User: The target surface to cover is a patch on an I78 family peptidase inhibitor from Sphingomonas, and the binder is a nanobody. What does that patch offer? Here are the two chains.
Target: MMKAFPLVALTLLACAPQPPLPGPAGKACSTARLGKLTGKVATVGLANEALKRSGATTSRAIGPGDAVTMDYRADRLNIHLDAKGNVDHFTCG
Starting nanobody: QVQLVESGGGLVQAGGSLRLSCAASGNIYFIDSMGWYRQTPGSQRELVATIPGAPGAGAGNTNYVDSVKGRFTISGDNAKNTVYLQMSSLKPEDTAVYYCNLRTLDLSSGRYYDYWGQGTQVTVSS

Backbone model:
């Protein structure tokens, strides 16, 4: 009588990118919880907190008059700065 | 572009006090830390105190070299982009050139950049 042996599924390292979750609460990027961060000095700590609150996985800084790319990234937080280096506002994209 | 200017150094007797100031100007984004370092002739620059984040960030995350704990206090003033080092109970071994440091993070490259002032002399006589 041969014993049944368990079949272990092979884990494949598939580097397929996950689609970001745009839009409402629970999605990849939301600005709903960022209002208290506006007007503050743009520090590394602020950027990390904003990422955490927004659910975004990446961020970029946008200074006054910067040209921005037309690409849309649903999981990216845009941190818009004023001329003094304070946070002016946030957008997702 | 980024400029750091230290002031407040000088000659003081042992047991005395000094307050160093560092005013930062220019395009300063995504500050990782500010701090004070000191150097004596023939030695490498050594850390004295750091404060993470912007001037005026919470002091609970500050770091001091052991030899100055309880005697020196780092603090900041966001309105002036200024960091301070309050030095008390000064000893002759505190004699050095004190340098202000600003470390920033470029979010797009992930690179850190260090900026330094020209230094201010502190001399503690016995």
């Amino acid at each position: 009588m041969m014993k049944a042996f368990p079949l272990v599924a092979l884990t494949l390292l598939a580097c397929a990118p996950q689609p970001p979750l745009p839009g409402p609460a629970g999605k990849a990027c939301s600005t709903a919880r960022l209002g208290k961060l506006t007007g503050k000095v743009a520090t590394v700590g602020l950027a990390n907190e904003a990422l955490k609150r927004s659910g975004a996985t990446t961020s970029r800084a946008i200074g006054p008059g910067d040209a921005v790319t037309m690409d849309y990234r649903a999981d990216r937080l845009n941190i818009h700065l004023d001329a003094k280096g304070n946070v002016d506002h946030f957008t997702c994209g | 572009q980024v400029q750091l200017v230290e002031s407040g150094g000088g000659l003081v007797q042992a047991g005395g006090s000094l307050r160093l100031s560092c005013a930062a100007s220019g395009n300063i984004y995504f500050i990782d830390s500010m701090g004070w370092y000191r150097q004596t002739p023939g030695s490498q620059r050594e850390l004295v105190a750091t404060i993470p984040g912007a001037p005026g960030a919470g002091a609970g995350n500050t770091n001091y070299v052991d030899s100055v704990k309880g005697r020196f206090t780092i603090s900041g003033d966001n309105a002036k982009n200024t960091v301070y080092l309050q030095m008390s109970s000064l000893k002759p071994e505190d004699t050095a050139v004190y340098y202000c440091n600003l470390r920033t993070l470029d979010l797009s490259s992930g690179r850190y950049y260090d900026y330094w002032g020209q230094g201010t002399q502190v001399t503690v006589s016995s």

Model: Mostly a shallow greasy surface with a polar rim. Target residues Val44, Ala47 and Leu51 lie on or beside a helix, and Ala61, Ile79 and Leu81 come from neighbouring strands. Around them sit polar or charged groups such as Thr43, Ser59, Asp66, Asp82 and Lys84. In the starting design, binder residues Tyr29, Phe30 and Ile31 in the first binding loop (CDR1) meet this patch, joined by Leu105 and Leu107 in the third (CDR3). Numbers simply count along each chain, not by an antibody scheme. Both the structures and the verdicts on binding are computed from modelled complexes; none of it is measured.

User: Start with a double swap, Ile31→His in CDR1 and Leu105→Phe in CDR3. What happens?

Model: Predicted affinity decreases, so the starting design remains the parent. There, the backbone of Ile31 hydrogen-bonds with the backbone of target Val44, and Leu105 rests against the same residue. With both swaps in place, the model no longer settles on a reliable interface. Histidine is more polar than isoleucine, which may suit this greasy area less, but the pair can't be separated.

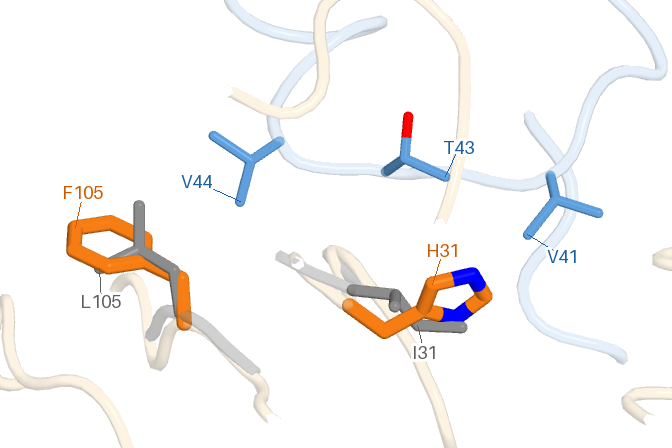
Ile31→His and Leu105→Phe laid onto the earlier design's pose, near target Val41, Thr43 and Val44; old side chains are gray, new ones orange and target residues blue. Dashes in these pictures mark polar contacts in a single prediction; a bond that most other predictions lack is treated as absent in the text.

User: Now Pro52→Lys in the second loop (CDR2), with Leu105→Lys and Leu107→Ile in CDR3?

Model: This trio is expected to help, and it becomes the parent. Lys105 still lies against target Val44, as the leucine did; a lysine has a greasy stem beneath its charge. Ile107 keeps Ala47 and adds Ser59, Arg60 and Ala61. Position 52 has no steady contact before or after. Elsewhere, the Ile31 backbone now bonds with Ala42 as well as Val44, while Phe30 gives up its own backbone bond to Ala42. The broader CDR3 contact may contribute, though no single swap can claim the gain.

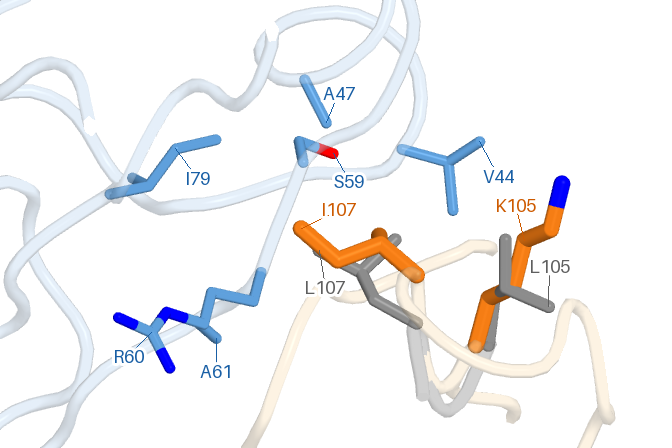
Leu105→Lys and Leu107→Ile, with target Val44, Ala47, Ser59, Arg60, Ala61 and Ile79.

User: Try a gentle change on that parent: Ile31→Val alone.

Model: It is expected to hurt badly, and the parent stays. Ile31 holds backbone hydrogen bonds with target Ala42 and Val44, and the valine candidate yields no dependable pose. Valine is only slightly smaller and just as greasy, and those bonds don't run through the side chain. The contacts therefore don't explain so large a drop.

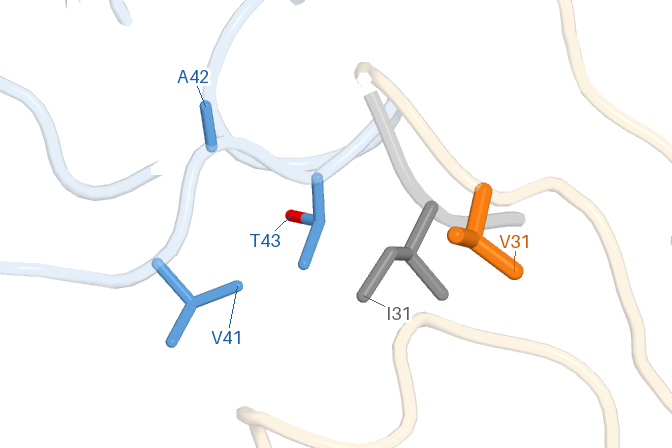
Ile31→Val, with target Val41, Ala42 and Thr43.

User: What if Ile31→Val comes with Lys105→Leu and Ser108→Pro, both in CDR3?

Model: Again a large predicted loss, and none of the three is kept. The parent's Lys105 covers target Val44, and Ser108 lies only lightly against Ser59, Arg60 and Ala61; the modelled interface becomes unreliable with the swaps. Since Ile31→Val does as much harm alone, this candidate says little about leucine at 105 or proline at 108.

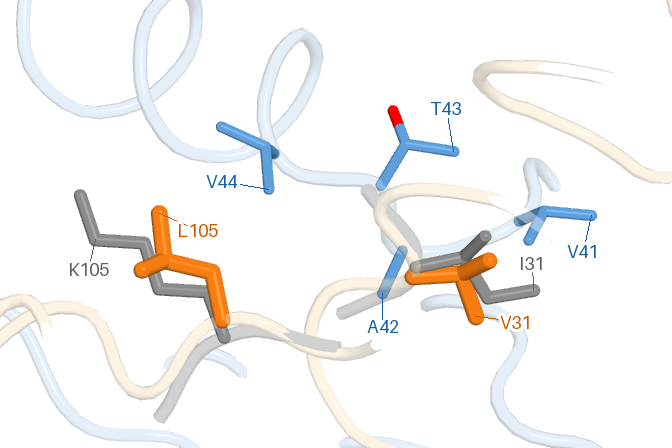
Ile31→Val and Lys105→Leu, with target Val41, Ala42, Thr43 and Val44.

User: Next, Phe30→Ile in CDR1 together with Ile107→Met in CDR3?

Model: Predicted affinity increases, and both swaps carry forward. Phe30 spans target Ala42, Thr43, Ala47, Ala61, Ile79 and Leu81. Ile30 leaves Ile79 and Leu81 but picks up Val44. Met107 narrows its contact to Ala47, and binder Tyr29 gains Gly63. Both new side chains remain greasy, as the patch would favor, yet the contact changes don't clearly account for the improvement, nor do they say which swap matters more.

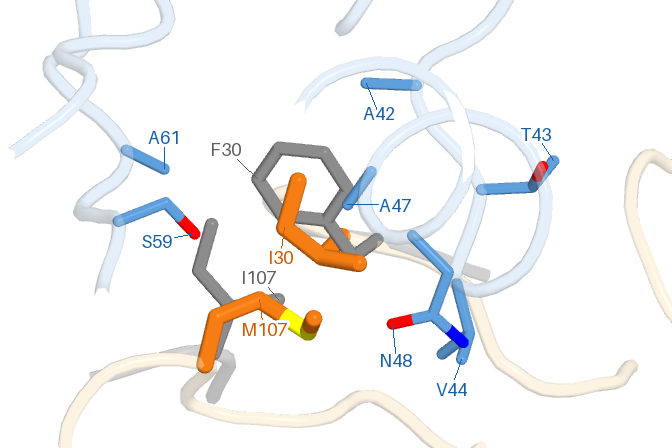
Phe30→Ile and Ile107→Met, with target Ala42, Thr43, Val44, Ala47, Asn48, Ser59 and Ala61.

User: Back to position 31: Ile31→Glu on the new parent?

Model: Predicted affinity decreases, and isoleucine stays. The binder shifts to a different pose, without the backbone bonds to target Ala42 and Val44. Glu31 ends up against Leu81 and close to Asp66. Two negative charges near one another repel, which is a likely part of the penalty.

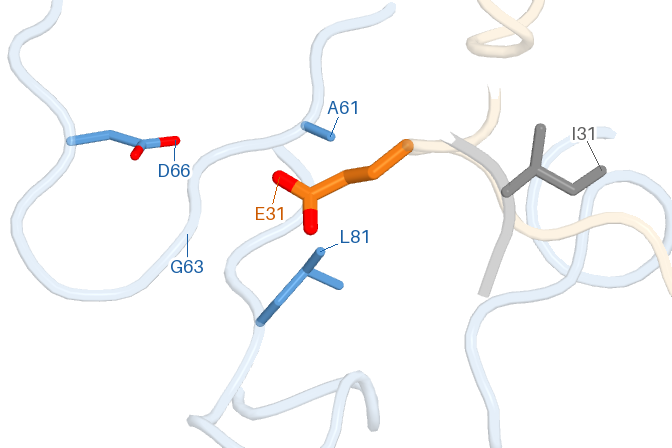
Ile31→Glu, with the old binder laid onto the new pose, near target Ala61, Gly63, Asp66 and Leu81.

User: And Asp32→Pro in CDR1 with Ser108→Gln in CDR3?

Model: This pair is expected to hurt a great deal, so the parent is unchanged. Asp32 sits against target Val44, while the Ser108 side chain hydrogen-bonds to the backbone of Ser59. Neither contact can be relied on in the candidate. Proline restricts the backbone, which could disturb CDR1, but the two effects remain tangled.

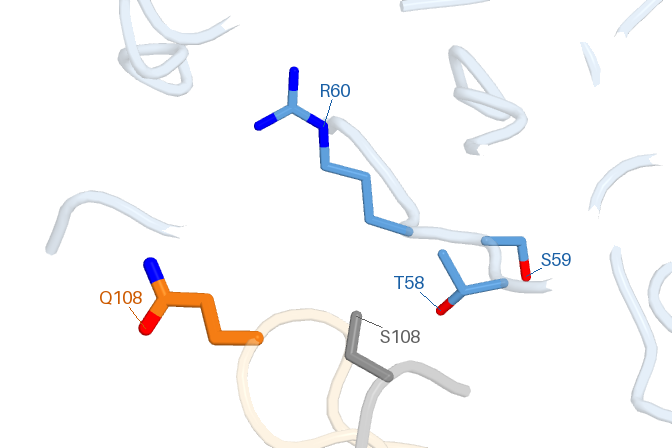
Ser108→Gln laid onto the earlier design's pose, with target Thr58, Ser59 and Arg60.

User: How about three at once: Asn27→Asp and Ile30→Ala in CDR1, plus Ala54→Ser in CDR2?

Model: Predicted affinity falls sharply, and the parent holds. Asn27 only grazes target Pro64 and Asp66, Ile30 covers Ala42, Thr43, Val44, Ala47 and Ala61, and Ala54 touches Val41. None of this survives in a trustworthy pose. Alanine offers much less greasy surface than isoleucine, a plausible contributor, though the trio doesn't isolate it.

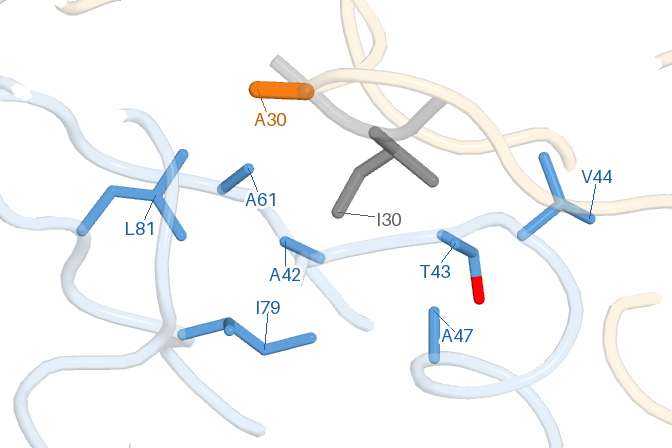
Ile30→Ala, with target Ala42, Thr43, Val44, Ala47, Ala61, Ile79 and Leu81.

User: Suppose only Met107→Ile is made, restoring the earlier residue there while keeping Ile30.

Model: That is expected to hurt badly, so Met107 remains. In the parent it rests on target Ala47, and with isoleucine the model loses confidence in the interface. Methionine is longer and unbranched, so it may fit better beside Ile30. This tests position 107 only in that setting; it doesn't show how methionine would fare beside the original Phe30.

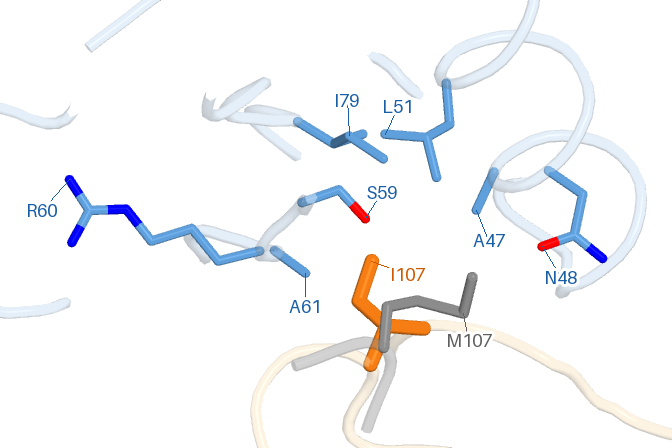
Met107→Ile, with target Ala47, Asn48, Leu51, Ser59, Arg60, Ala61 and Ile79.

User: Then a CDR1 triple: Tyr29→Lys, Ile30→Thr and Asp32→Asn?

Model: A large drop in predicted affinity, and no change to the parent. Tyr29 lies against target Ala61, Gly63 and Leu81 and hydrogen-bonds to Asp66; Ile30 covers the greasy patch from Ala42 to Ala61; Asp32 meets Val44. The candidate gives no firm replacement for any of them. Swapping an aromatic and a greasy side chain for more polar ones probably weakens the fit, but the share of each swap is unknown.

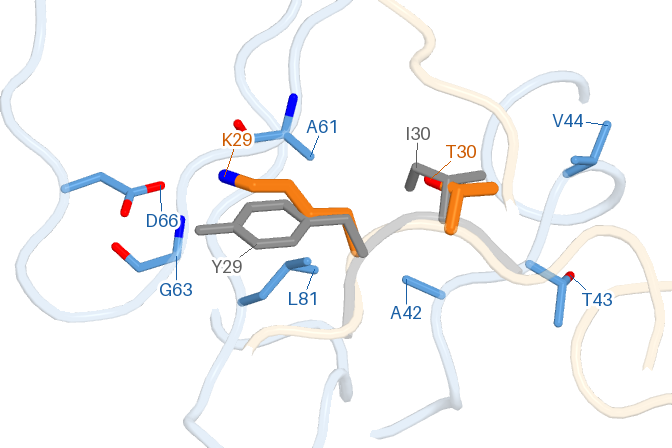
Tyr29→Lys and Ile30→Thr laid onto the earlier design's pose, with target Ala42, Thr43, Val44, Ala61, Gly63, Asp66 and Leu81.

User: A milder change at 29, then: Tyr29→Phe, with Ala54→Ser in CDR2 and Ser108→Val in CDR3?

Model: The combination is expected to hurt, and the parent stays. Phe29 loses the hydrogen bond to target Asp66 and only skims Ala42, Gly63, Asp66 and Leu81. Ser54 still touches Val41. Val108 moves onto Arg60 and gives up the side-chain bond to the backbone of Ser59. Phenylalanine and valine lack the hydroxyls of tyrosine and serine, so two polar contacts vanish together, a likely reason for the loss.

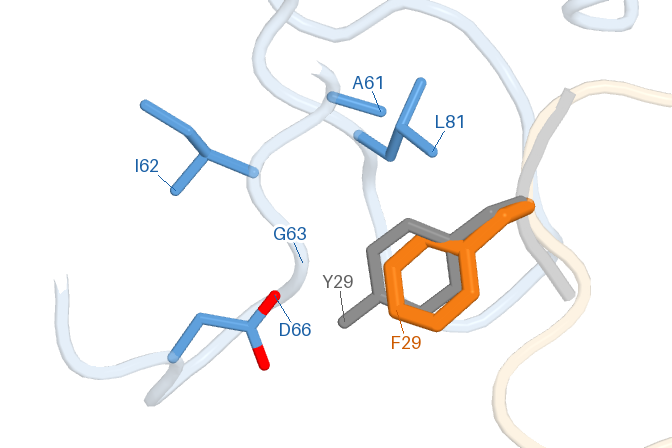
Tyr29→Phe, with target Ala61, Ile62, Gly63, Asp66 and Leu81.

User: Asp32 touches a greasy valine. Does Asp32→Met suit it?

Model: No, predicted affinity decreases strongly and aspartate is retained. Asp32 rests against target Val44, but the methionine candidate has no interface the model can stand behind. On greasiness alone, methionine looks like the better neighbour for valine, so this contact doesn't explain the result.

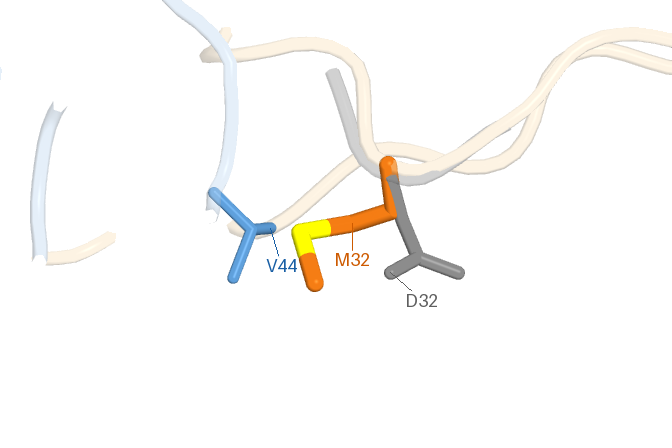
Asp32→Met laid onto the earlier design's pose, with target Val44.

User: What about Gly53→Ser in CDR2?

Model: Predicted affinity stays about the same, so the parent is left as it is. Gly53 merely brushes target Thr43, whereas Ser53 makes a fuller contact with it. Meanwhile the neighbouring Ala54 loses its touch on Val41. One small contact gained against one lost may explain the balance.

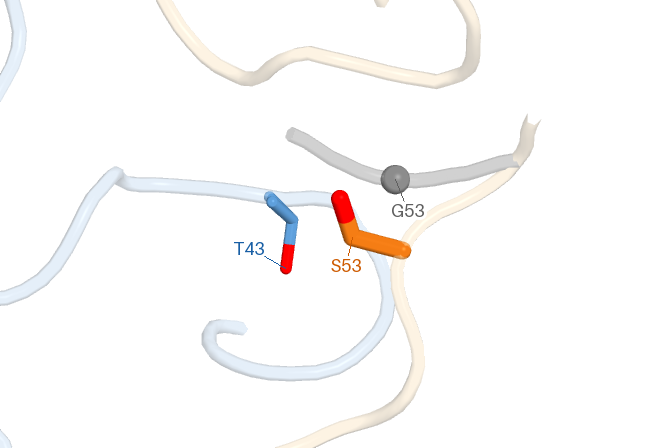
Gly53→Ser, with target Thr43.

User: And a large aromatic next door, Ala54→Phe?

Model: It is expected to hurt severely, and alanine remains. Ala54 sits neatly on target Val41; Phe54, despite its size, only glances off Val41 and Thr43, and Ile30 loses its contact with Ala47. The ring is probably too bulky for this spot.

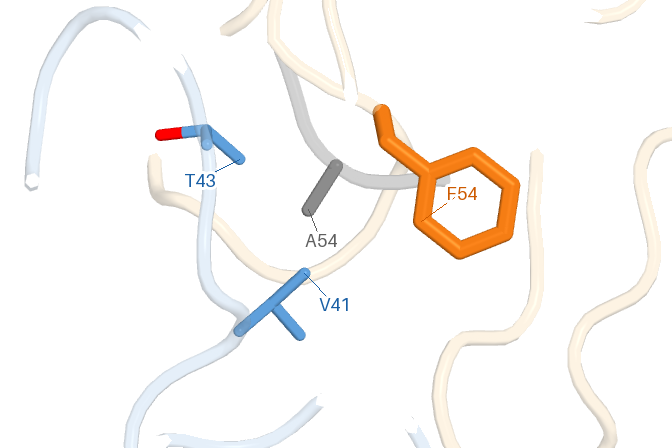
Ala54→Phe, with target Val41 and Thr43.

User: Consider neighbours in CDR1: Ile30→His with Ile31→Phe.

Model: Predicted affinity drops heavily, and both isoleucines stay. In the parent, Ile30 covers target Ala42, Thr43, Val44, Ala47 and Ala61, while the Ile31 backbone bonds with Ala42 and Val44. The double swap leaves no convincing pose. Histidine is a more polar partner for the greasy patch, which may matter, but the pair hides each swap's own effect.

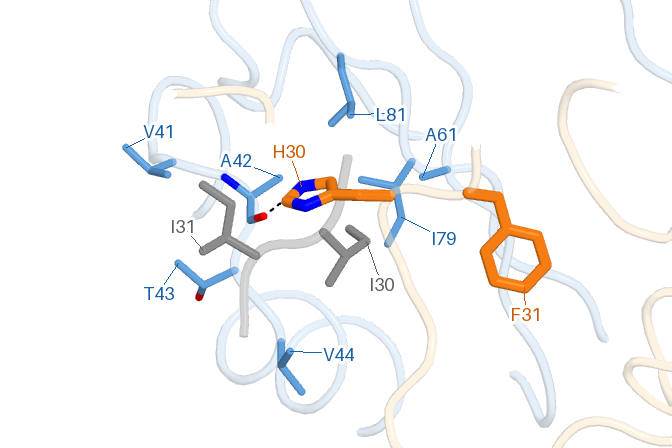
Ile30→His and Ile31→Phe, with target Val41, Ala42, Thr43, Val44, Ala61, Ile79 and Leu81.

User: Could Ala54→His do something useful in CDR2?

Model: The prediction is a large loss, so Ala54 is kept. The small alanine contact with target Val41 is replaced by nothing the model can place with confidence. Histidine, like phenylalanine, is much larger than alanine, and size is again the simplest likely reason.

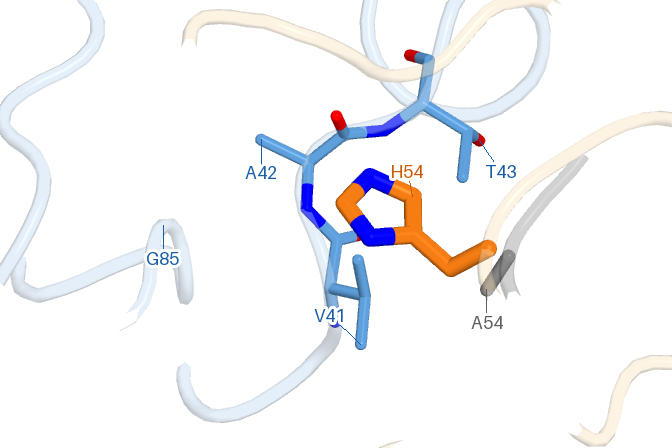
Ala54→His laid onto the earlier design's pose, with target Val41, Ala42, Thr43 and Gly85.

User: One more look at 31, with a neutral polar residue: Ile31→Asn?

Model: It is expected to hurt badly, and the parent is unchanged. The binder takes up a different pose, in which Asn31 leans on target Leu81 and the backbone bonds with Ala42 and Val44 are gone. A polar side chain against leucine is a poor match, which probably adds to the cost.

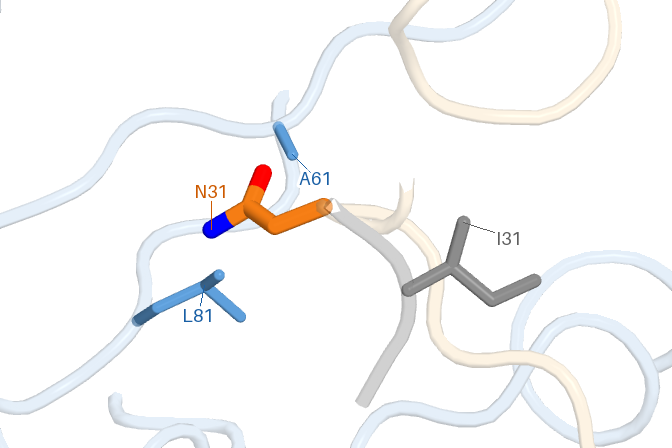
Ile31→Asn, with the old binder laid onto the new pose, near target Ala61 and Leu81.

User: And in CDR3, Met107→Tyr?

Model: Predicted affinity decreases by a wide margin, so methionine stays. Met107 rests on target Ala47, and the tyrosine candidate has no well-defined interface. Tyrosine is bulkier and more rigid than methionine, so it may not fit the space beside that small alanine.

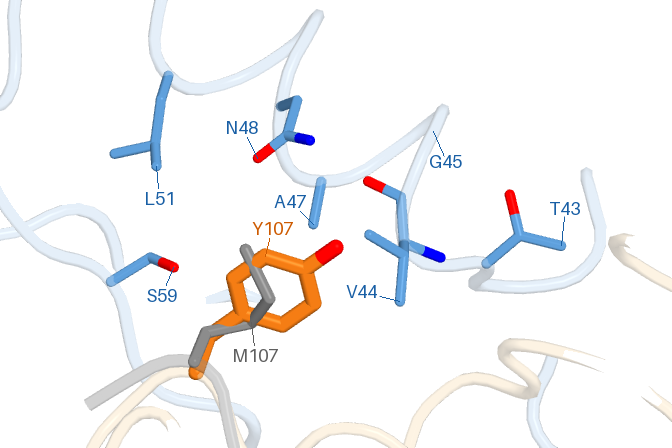
Met107→Tyr laid onto the earlier design's pose, with target Thr43, Val44, Gly45, Ala47, Asn48, Leu51 and Ser59.

User: Now Asn27→Gln, at the start of CDR1?

Model: Predicted affinity increases greatly, and the swap is carried forward. Asn27 only skirts target Pro64 and Asp66, while the Gln27 side chain hydrogen-bonds to the backbone of Asp82. Ile30 gives up Ala42 and Ala47 in exchange. Glutamine carries the same amide group on a longer chain, so extra reach is the likely advantage.

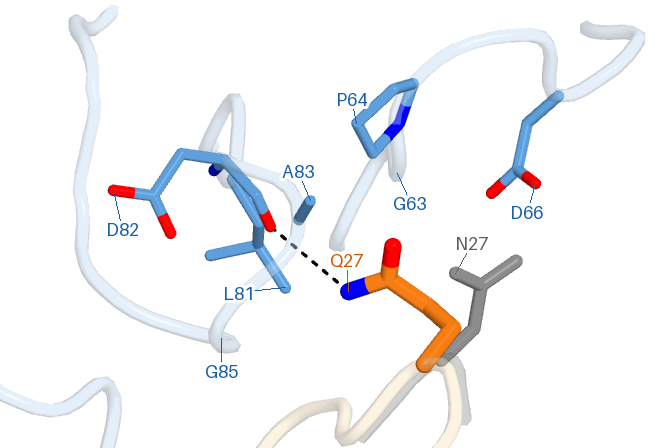
Asn27→Gln, with target Gly63, Pro64, Asp66, Leu81, Asp82, Ala83 and Gly85.

User: Which design is the overall best, and what does its interface look like?

Model: The one just reached, whose predicted affinity is far above the starting design's. It carries Asn27→Gln, Phe30→Ile, Pro52→Lys, Leu105→Lys and Leu107→Met.
Final nanobody: QVQLVESGGGLVQAGGSLRLSCAASGQIYIIDSMGWYRQTPGSQRELVATIKGAPGAGAGNTNYVDSVKGRFTISGDNAKNTVYLQMSSLKPEDTAVYYCNLRTKDMSSGRYYDYWGQGTQVTVSS

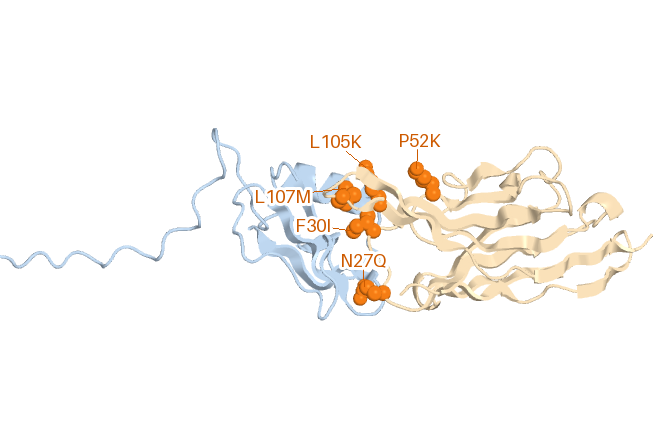
The whole final complex, with the target pale blue, the binder pale orange and the side chains that differ from the start shown as orange spheres.

User: So what does this target want from a binder?

Model: The predictions favor a CDR1 that does most of the work. At 27, a glutamine long enough to bond to the backbone of target Asp82 has the clearest support, since it was swapped in alone. At 29, tyrosine both covers Ala61 and Leu81 and bonds to Asp66; phenylalanine and lysine appear only in losing combinations, so their individual costs are uncertain. At 30, a greasy isoleucine fits against Thr43, Val44 and Ala61, though its advantage over phenylalanine came alongside a CDR3 swap. Isoleucine at 31 is best left alone: valine, glutamate and asparagine each hurt by themselves. Aspartate at 32 also looks worth keeping, as methionine alone hurts badly, for reasons the contacts don't reveal.

In CDR2, position 54 wants something small against Val41. Phenylalanine and histidine are each expected to cost a lot, while serine was seen only in losing groups. Next door, serine in place of Gly53 makes little difference.

In CDR3, methionine at 107 suits Ala47 better than isoleucine or tyrosine when Ile30 is present. Lysine at 105 can lie along Val44, but it arrived with other swaps, so its own value is unproven. Serine at 108 bonds with Ser59, and its replacements were never tested alone. Lys52 makes no steady contact, so its role is open.

In framework, Asn78 rests on Val41, and the Asn81 side chain bonds to the backbone of Lys84; neither was varied. Overall, the predictions favor compact greasy side chains over the centre and well-placed polar ones at the rim. They warn against bulk at 54, negative charge near Asp66, and even modest changes at 31.